# Reading side-chain swaps at a minibinder interface with Hjc

The target is Holliday junction resolvase (Hjc) from Rhodobacterales: MSRKSREKGASFEREVAGQLHDRLGITFRRDLEQYRAAEHGDLIADDPAFPFALECKRHATGISCLAAWKVQAVAAATATGKRPAVIFRFDRQPTRVAIPLSALCDAWPADQWAEVTLDGFCLLAREIMAEWPAWKPNDYRDLRDRIVSEAAE

The starting design is a 68-residue minibinder: SAAILRWVVGRLAHAAADEFGGPAYELLKELRAVAQRYEDVELTPEELARVIEEMQRLTREFVRRQRQ

Modelled complex:
């Protein structure tokens, strides 16, 4: 990975953290090397009430959220007890956010992903935070296991 | 009644965030704290109206402070 690619990714993370702070009033920090052992996602809210584990991805070319990014987001969400989200951007395209439908309603499929604007994401996050403490994070591995178990009966 | 109060928190916080952005997070936290007082309480319609009025007052005070 080139120096310019790493700098573009770091710059994007800082830009997104600022945009989220402007919209949500929450400070987000970039995951630093001293936090690598704990899977927190790329951006970490300083308020633990924030419901998402965030992956931030910046690439030159592409059309849609990559499966590898979704896997990373799910891993971070599982490790932290939070909901997965991928904030991503390609060159000359707007920032978008991918979230699984099960992050909005636990009865909804985990293998279906919605794409929203950054503003739409902030709306969803605010709605979820307004319902505290009623929110409980989904265990997305558990949903798959339930489906398999029901089929074996 | 707890579901009604949570809904009201959401509506007031979204309206404040639409106008004022990030500073509205403090209002969201304040309104949520009010609603949490009644999470396991059955309220009469009159009691519910008073709690909603309290939330509306807090919102108006927030708006006034932001516009100063």

The site on Hjc spans two helical patches, H21 to L24 and L123 to E131, the loops that follow them, and loop residues D47 and A49. At the start, the binder's first helix lies against target L123, R126, E127, A130 and E131, while its second runs from target D22 past D47 and M129 to W132.

All structures and shifts in binding described here come from computation, with no experimental check. Each variant is built on the best design so far, the incumbent, and compared with it. Residues belong to the binder unless marked as the target's.

## The contacts with target L123, W132 and D47

What happens when H14S is paired with Q36V?

Result: The pair is predicted to destabilize the complex. In the starting design, H14 on the first helix rests against target L123, and Q36 on the second against target W132. Both replacements are shorter and may not reach these partners, but the variant has no reliable modelled placement in which to check.

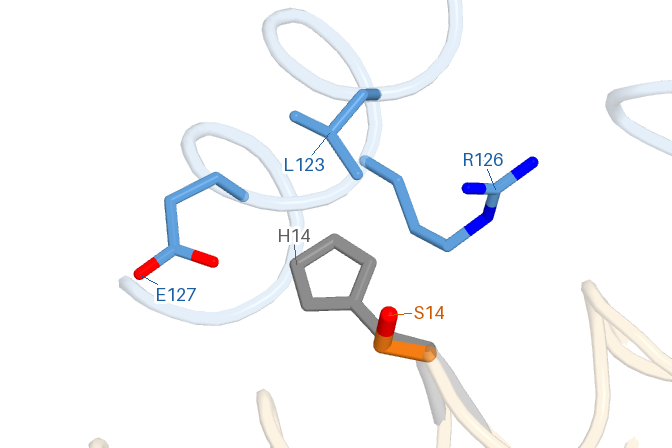
H14S is overlaid on the earlier pose near target L123, R126 and E127, with the old side chain gray, the new one orange and target residues blue. Only one of the repeated predictions is pictured each time, with dashes for its possible hydrogen bonds; the text goes by what most predictions agree on, which may be fewer bonds.

How do Y25R and Q36T fare together?

Result: The calculation disfavors them. Y25, on the second helix, nestles among target L24, G25, I26, D47 and M129 and hydrogen-bonds to that aspartate. Arginine could in principle pair with the acid, but it lacks tyrosine's broad ring. With the variant's position uncertain and Q36 also replaced, the cause remains open.

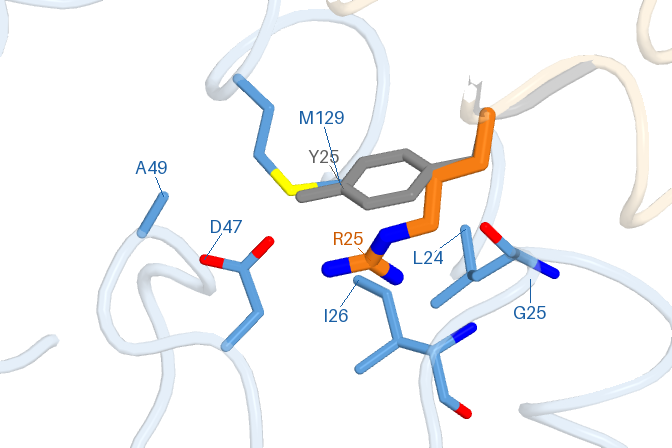
Y25R is overlaid on the earlier pose beside target L24, G25, I26, D47 and M129.

What about the nonpolar swaps H14L and Q36A?

Result: This variant is also disfavored. Leucine seems a natural neighbor for target L123, while alanine offers target W132 little surface. No dependable arrangement of the complex emerges, so contacts cannot show which swap matters.

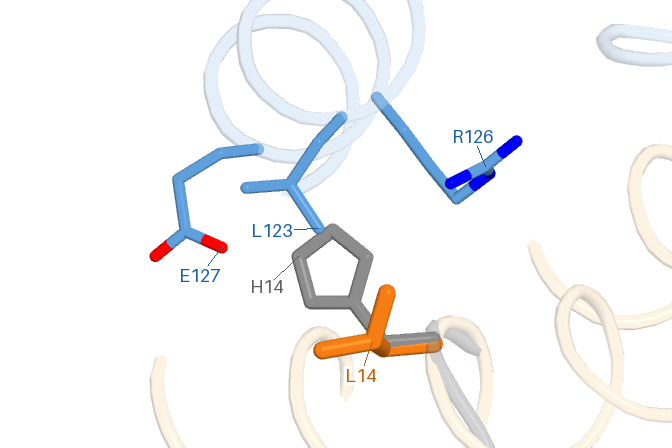
H14L appears on the earlier pose with target L123, R126 and E127.

What do the charged swaps H14E and Q36K do?

Result: A less stable complex is predicted, and the starting design remains the incumbent. Glutamate at position 14 could be attracted by target R126 or repelled by target E127, but the placement is again too uncertain to tell. Every variant so far replaces Q36, so its role cannot be separated from the accompanying swaps.

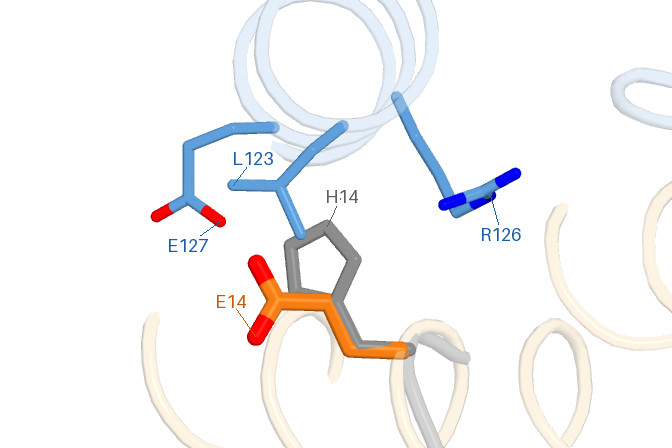
H14E is set on the earlier pose among target L123, R126 and E127.

## Around target R126 and M129

How does the interface respond to A17W with L28Y?

Result: The pair is predicted to stabilize the complex, and both swaps enter the incumbent. A17, on the first helix, touches only target R126. W17 keeps that contact, reaches target M129 and hydrogen-bonds to the backbone of target L24. On the second helix, L28 leans on target A130, whereas Y28 lies against target M129 and hydrogen-bonds to its backbone.

Both new rings combine packing surface with a hydrogen-bond donor, which plausibly suits a patch with accessible backbone, though neither can be credited alone. Elsewhere, salt bridges form from D18 to target R126 and from R32 to target D47, and the H14 backbone bonds to target R126. H14 leaves target L123, and R32 gives up its bond to the backbone of target M129.

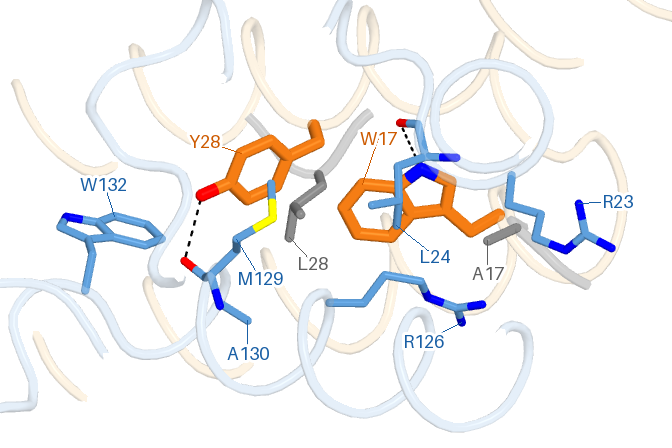
A17W and L28Y are shown with target L24, R126, M129 and A130.

What follows from combining H14N and W17A?

Result: The calculation strongly disfavors this variant. In the incumbent, H14 engages target R126 and E127, while W17 spans target L24, R126 and M129. Alanine has neither the reach nor the donor of tryptophan, a possible explanation, but no trustworthy pose is found and this variant alone cannot apportion the loss.

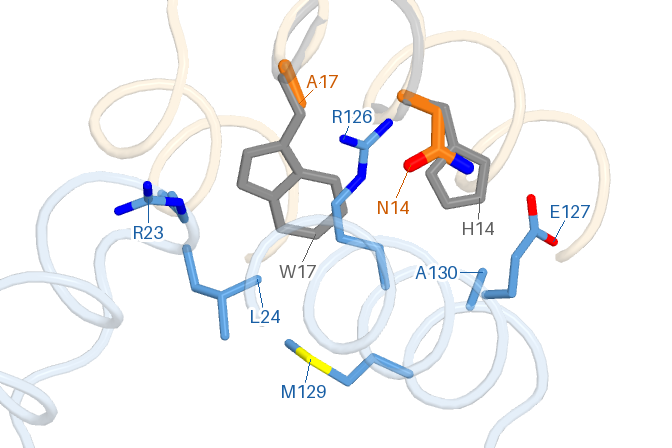
H14N and W17A are overlaid on the earlier pose near target L24, R126, E127 and M129.

How do the hydrophobic swaps D18L and Q36F compare with the incumbent?

Result: They are predicted to destabilize the complex. The salt bridge from D18 to target R126 gives way to a glancing leucine contact, and H14 loses its hold on the same arginine. F36 finds no lasting partner, and neither it nor A35 keeps contact with target W132. Losing the charge pair is a plausible cost, though either site may contribute.

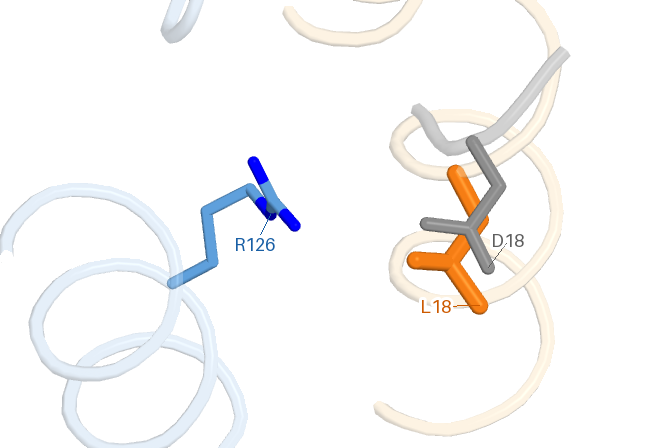
D18L is shown beside target R126.

What does H14N do alone?

Result: It is favored by the calculation and joins the incumbent. N14 retains the packing and backbone hydrogen bond with target R126, and its side chain now bonds to that arginine instead of target E127. The amide oxygen is a good acceptor for arginine, which may outweigh the loss of R32, A35 and Q36 contacts with target W132. This also points to W17A as the liability in the earlier H14N and W17A pair.

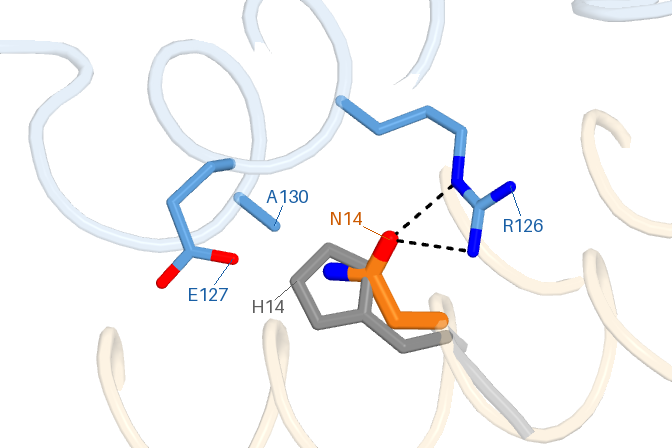
H14N is shown with target R126, E127 and A130.

## Beside target D22 and A130

What is the effect of two tryptophans, G22W and Y28W?

Result: Predicted stability falls. G22, on the second helix, makes a backbone-to-backbone hydrogen bond with target D22, whereas W22 merely rests against that residue. W28 touches target A49 and M129 but lacks tyrosine's bond to the methionine backbone. The added bulk apparently fails to repay the lost hydrogen bonding.

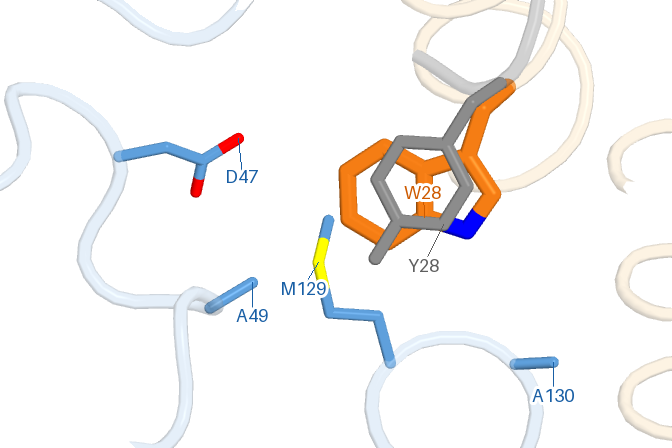
Y28W is shown among target D47, A49, M129 and A130.

Where do V9I and G22K lead?

Result: The calculation favors the pair, which becomes part of the incumbent. K22 also gives up the backbone bond to target D22, but it lies against that residue and forms a salt bridge, a likely compensation. On the first helix, I9 only grazes target A130, as V9 does. R6 gains contact with target A134 and R32 with target W132, so the benefit has no single clear source.

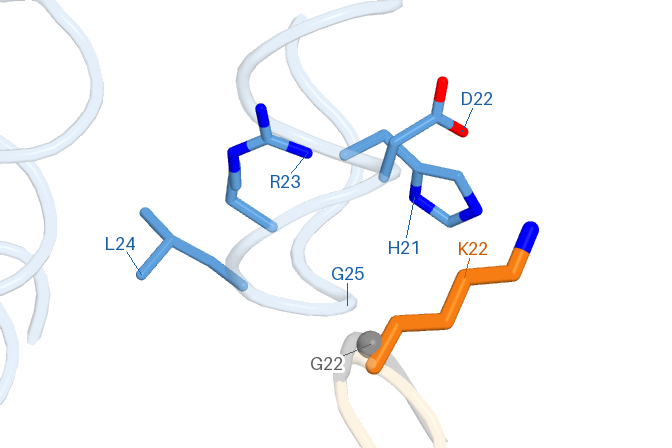
G22K is shown beside target H21 through G25, including D22.

What happens with I9L and K22G?

Result: These swaps are predicted to stabilize the complex, and both are carried forward. L9 settles against target A130, which I9 only brushes, while G22 exchanges the salt bridge for its original backbone bond to target D22. The net change across the last two incumbents' swaps is V9L alone, suggesting that leucine, which branches farther from the backbone, reaches this small target residue better than valine.

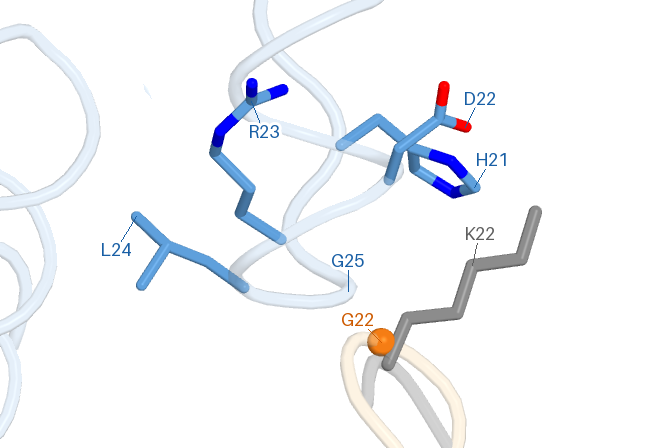
K22G is shown with target D22 and its neighbors H21, R23, L24 and G25.

## Across target L24, G25 and R126

How does W17Y fare alongside Y28S?

Result: A large destabilization is predicted. Y17 still bonds to the backbone of target L24 and touches target L24 and R126, but misses target M129. S28 has no persistent contact, so both positions let go of that methionine, a likely source of the penalty. The binder also shifts, and N14 loses its packing and backbone bond with target R126 while gaining a bond to target E127.

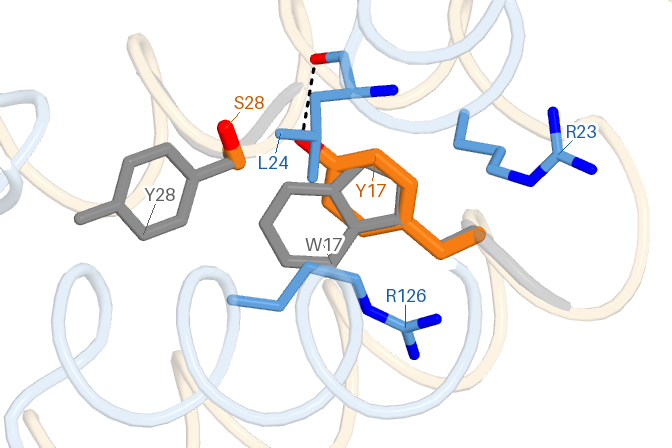
W17Y and Y28S are shown with target R23, L24 and R126, the old binder overlaid on the new pose.

What do N14A and D18T do together?

Result: They are heavily disfavored by the calculation. A14 only skims target R126 and E127, losing asparagine's hydrogen bonds, and T18 offers target R126 a neutral hydrogen bond in place of a salt bridge. L9 also parts from target A130, and R32 from target W132. The polar network around the target arginine appears important, though the share of each swap is unknown.

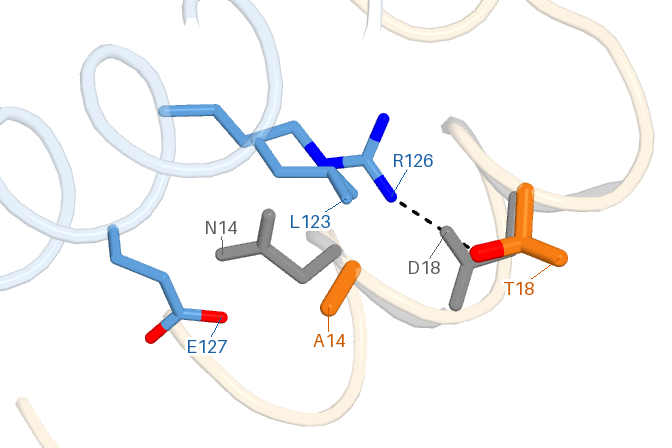
N14A and D18T are shown near target L123, R126 and E127.

What does the single swap Y25S change?

Result: It is predicted to destabilize the complex. S25 touches target G25 and bonds to its backbone, but loses tyrosine's packing against target I26 and D47 and the hydrogen bond to that aspartate. A new contact between Y28 and target A49 does not make up the difference. The ring probably serves both to cover the loops and to deliver its hydroxyl to the acid.

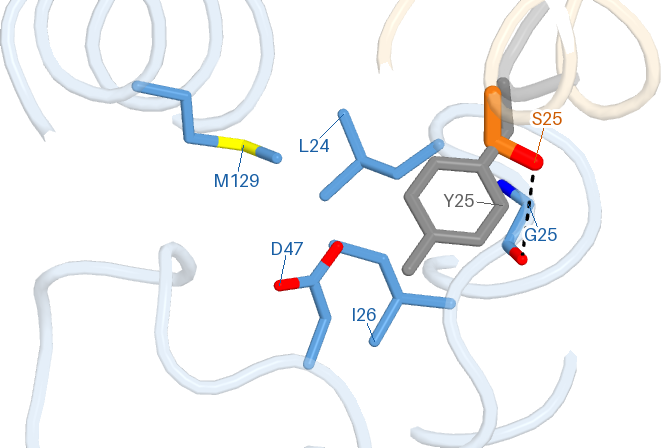
Y25S is shown with target L24, G25, I26, D47 and M129.

How does R6Y combine with Y25G?

Result: The calculation disfavors the combination. On the first helix, R6 lies along target E131 and A134, whereas Y6 turns to target W132, which gains A2 and A3 as neighbors but loses R32. Glycine at position 25 scarcely meets target L24 and G25, and Y28 again picks up target A49. Removing the Y25 ring could explain the outcome, leaving the effect of R6Y unresolved.

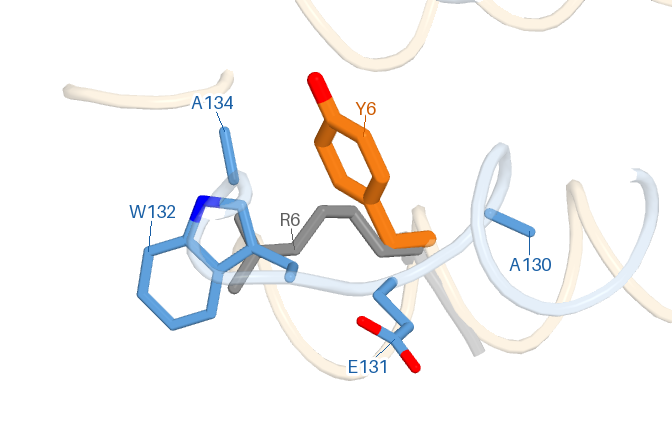
R6Y is shown among target A130, E131, W132 and A134.

What comes of N14Q with W17A?

Result: The complex is predicted to be far less stable, and the incumbent stands. Glutamine lengthens the amide side chain that meets target R126, and alanine removes the ring that reaches target L24 and M129. The variant cannot be placed reliably, so its contacts are unknown, but the outcome echoes the earlier variant containing W17A.

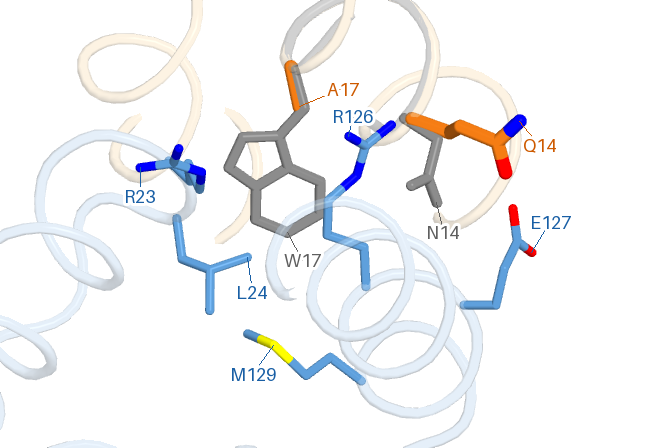
W17A and N14Q are overlaid on the earlier pose near target L24, R126, E127 and M129.

## The whole interface

The best design overall carries V9L, H14N, A17W and L28Y: SAAILRWVLGRLANAAWDEFGGPAYELYKELRAVAQRYEDVELTPEELARVIEEMQRLTREFVRRQRQ

The calculation favors it over the start by a wide margin and models its interface with confidence.

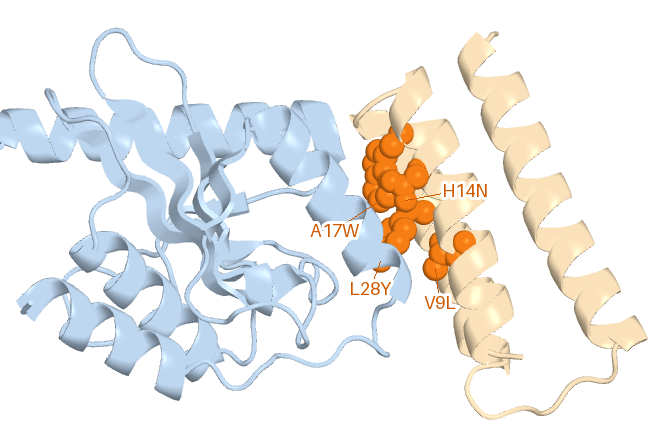
The final complex shows the target in pale blue and the binder in pale orange, with side chains that differ from the start as orange spheres.

The predictions favor a binder that surrounds target R126 with a short amide at position 14, an acid at 18 and tryptophan at 17. They also favor rings that pack and hydrogen-bond at once: W17 to the backbone of target L24, Y25 to target D47, and Y28 to the backbone of target M129. Leucine suits position 9, against target A130. At position 22, glycine and lysine both appear in favored designs, meeting target D22 through backbone or charge. R32 adds a salt bridge to target D47, though it is never varied.

The predictions argue against shrinking W17 or Y25 to small residues. On the less direct evidence of paired swaps, they also discourage stripping polar partners from target R126, replacing Y28, or adding bulk at the expense of hydrogen bonds to the target backbone.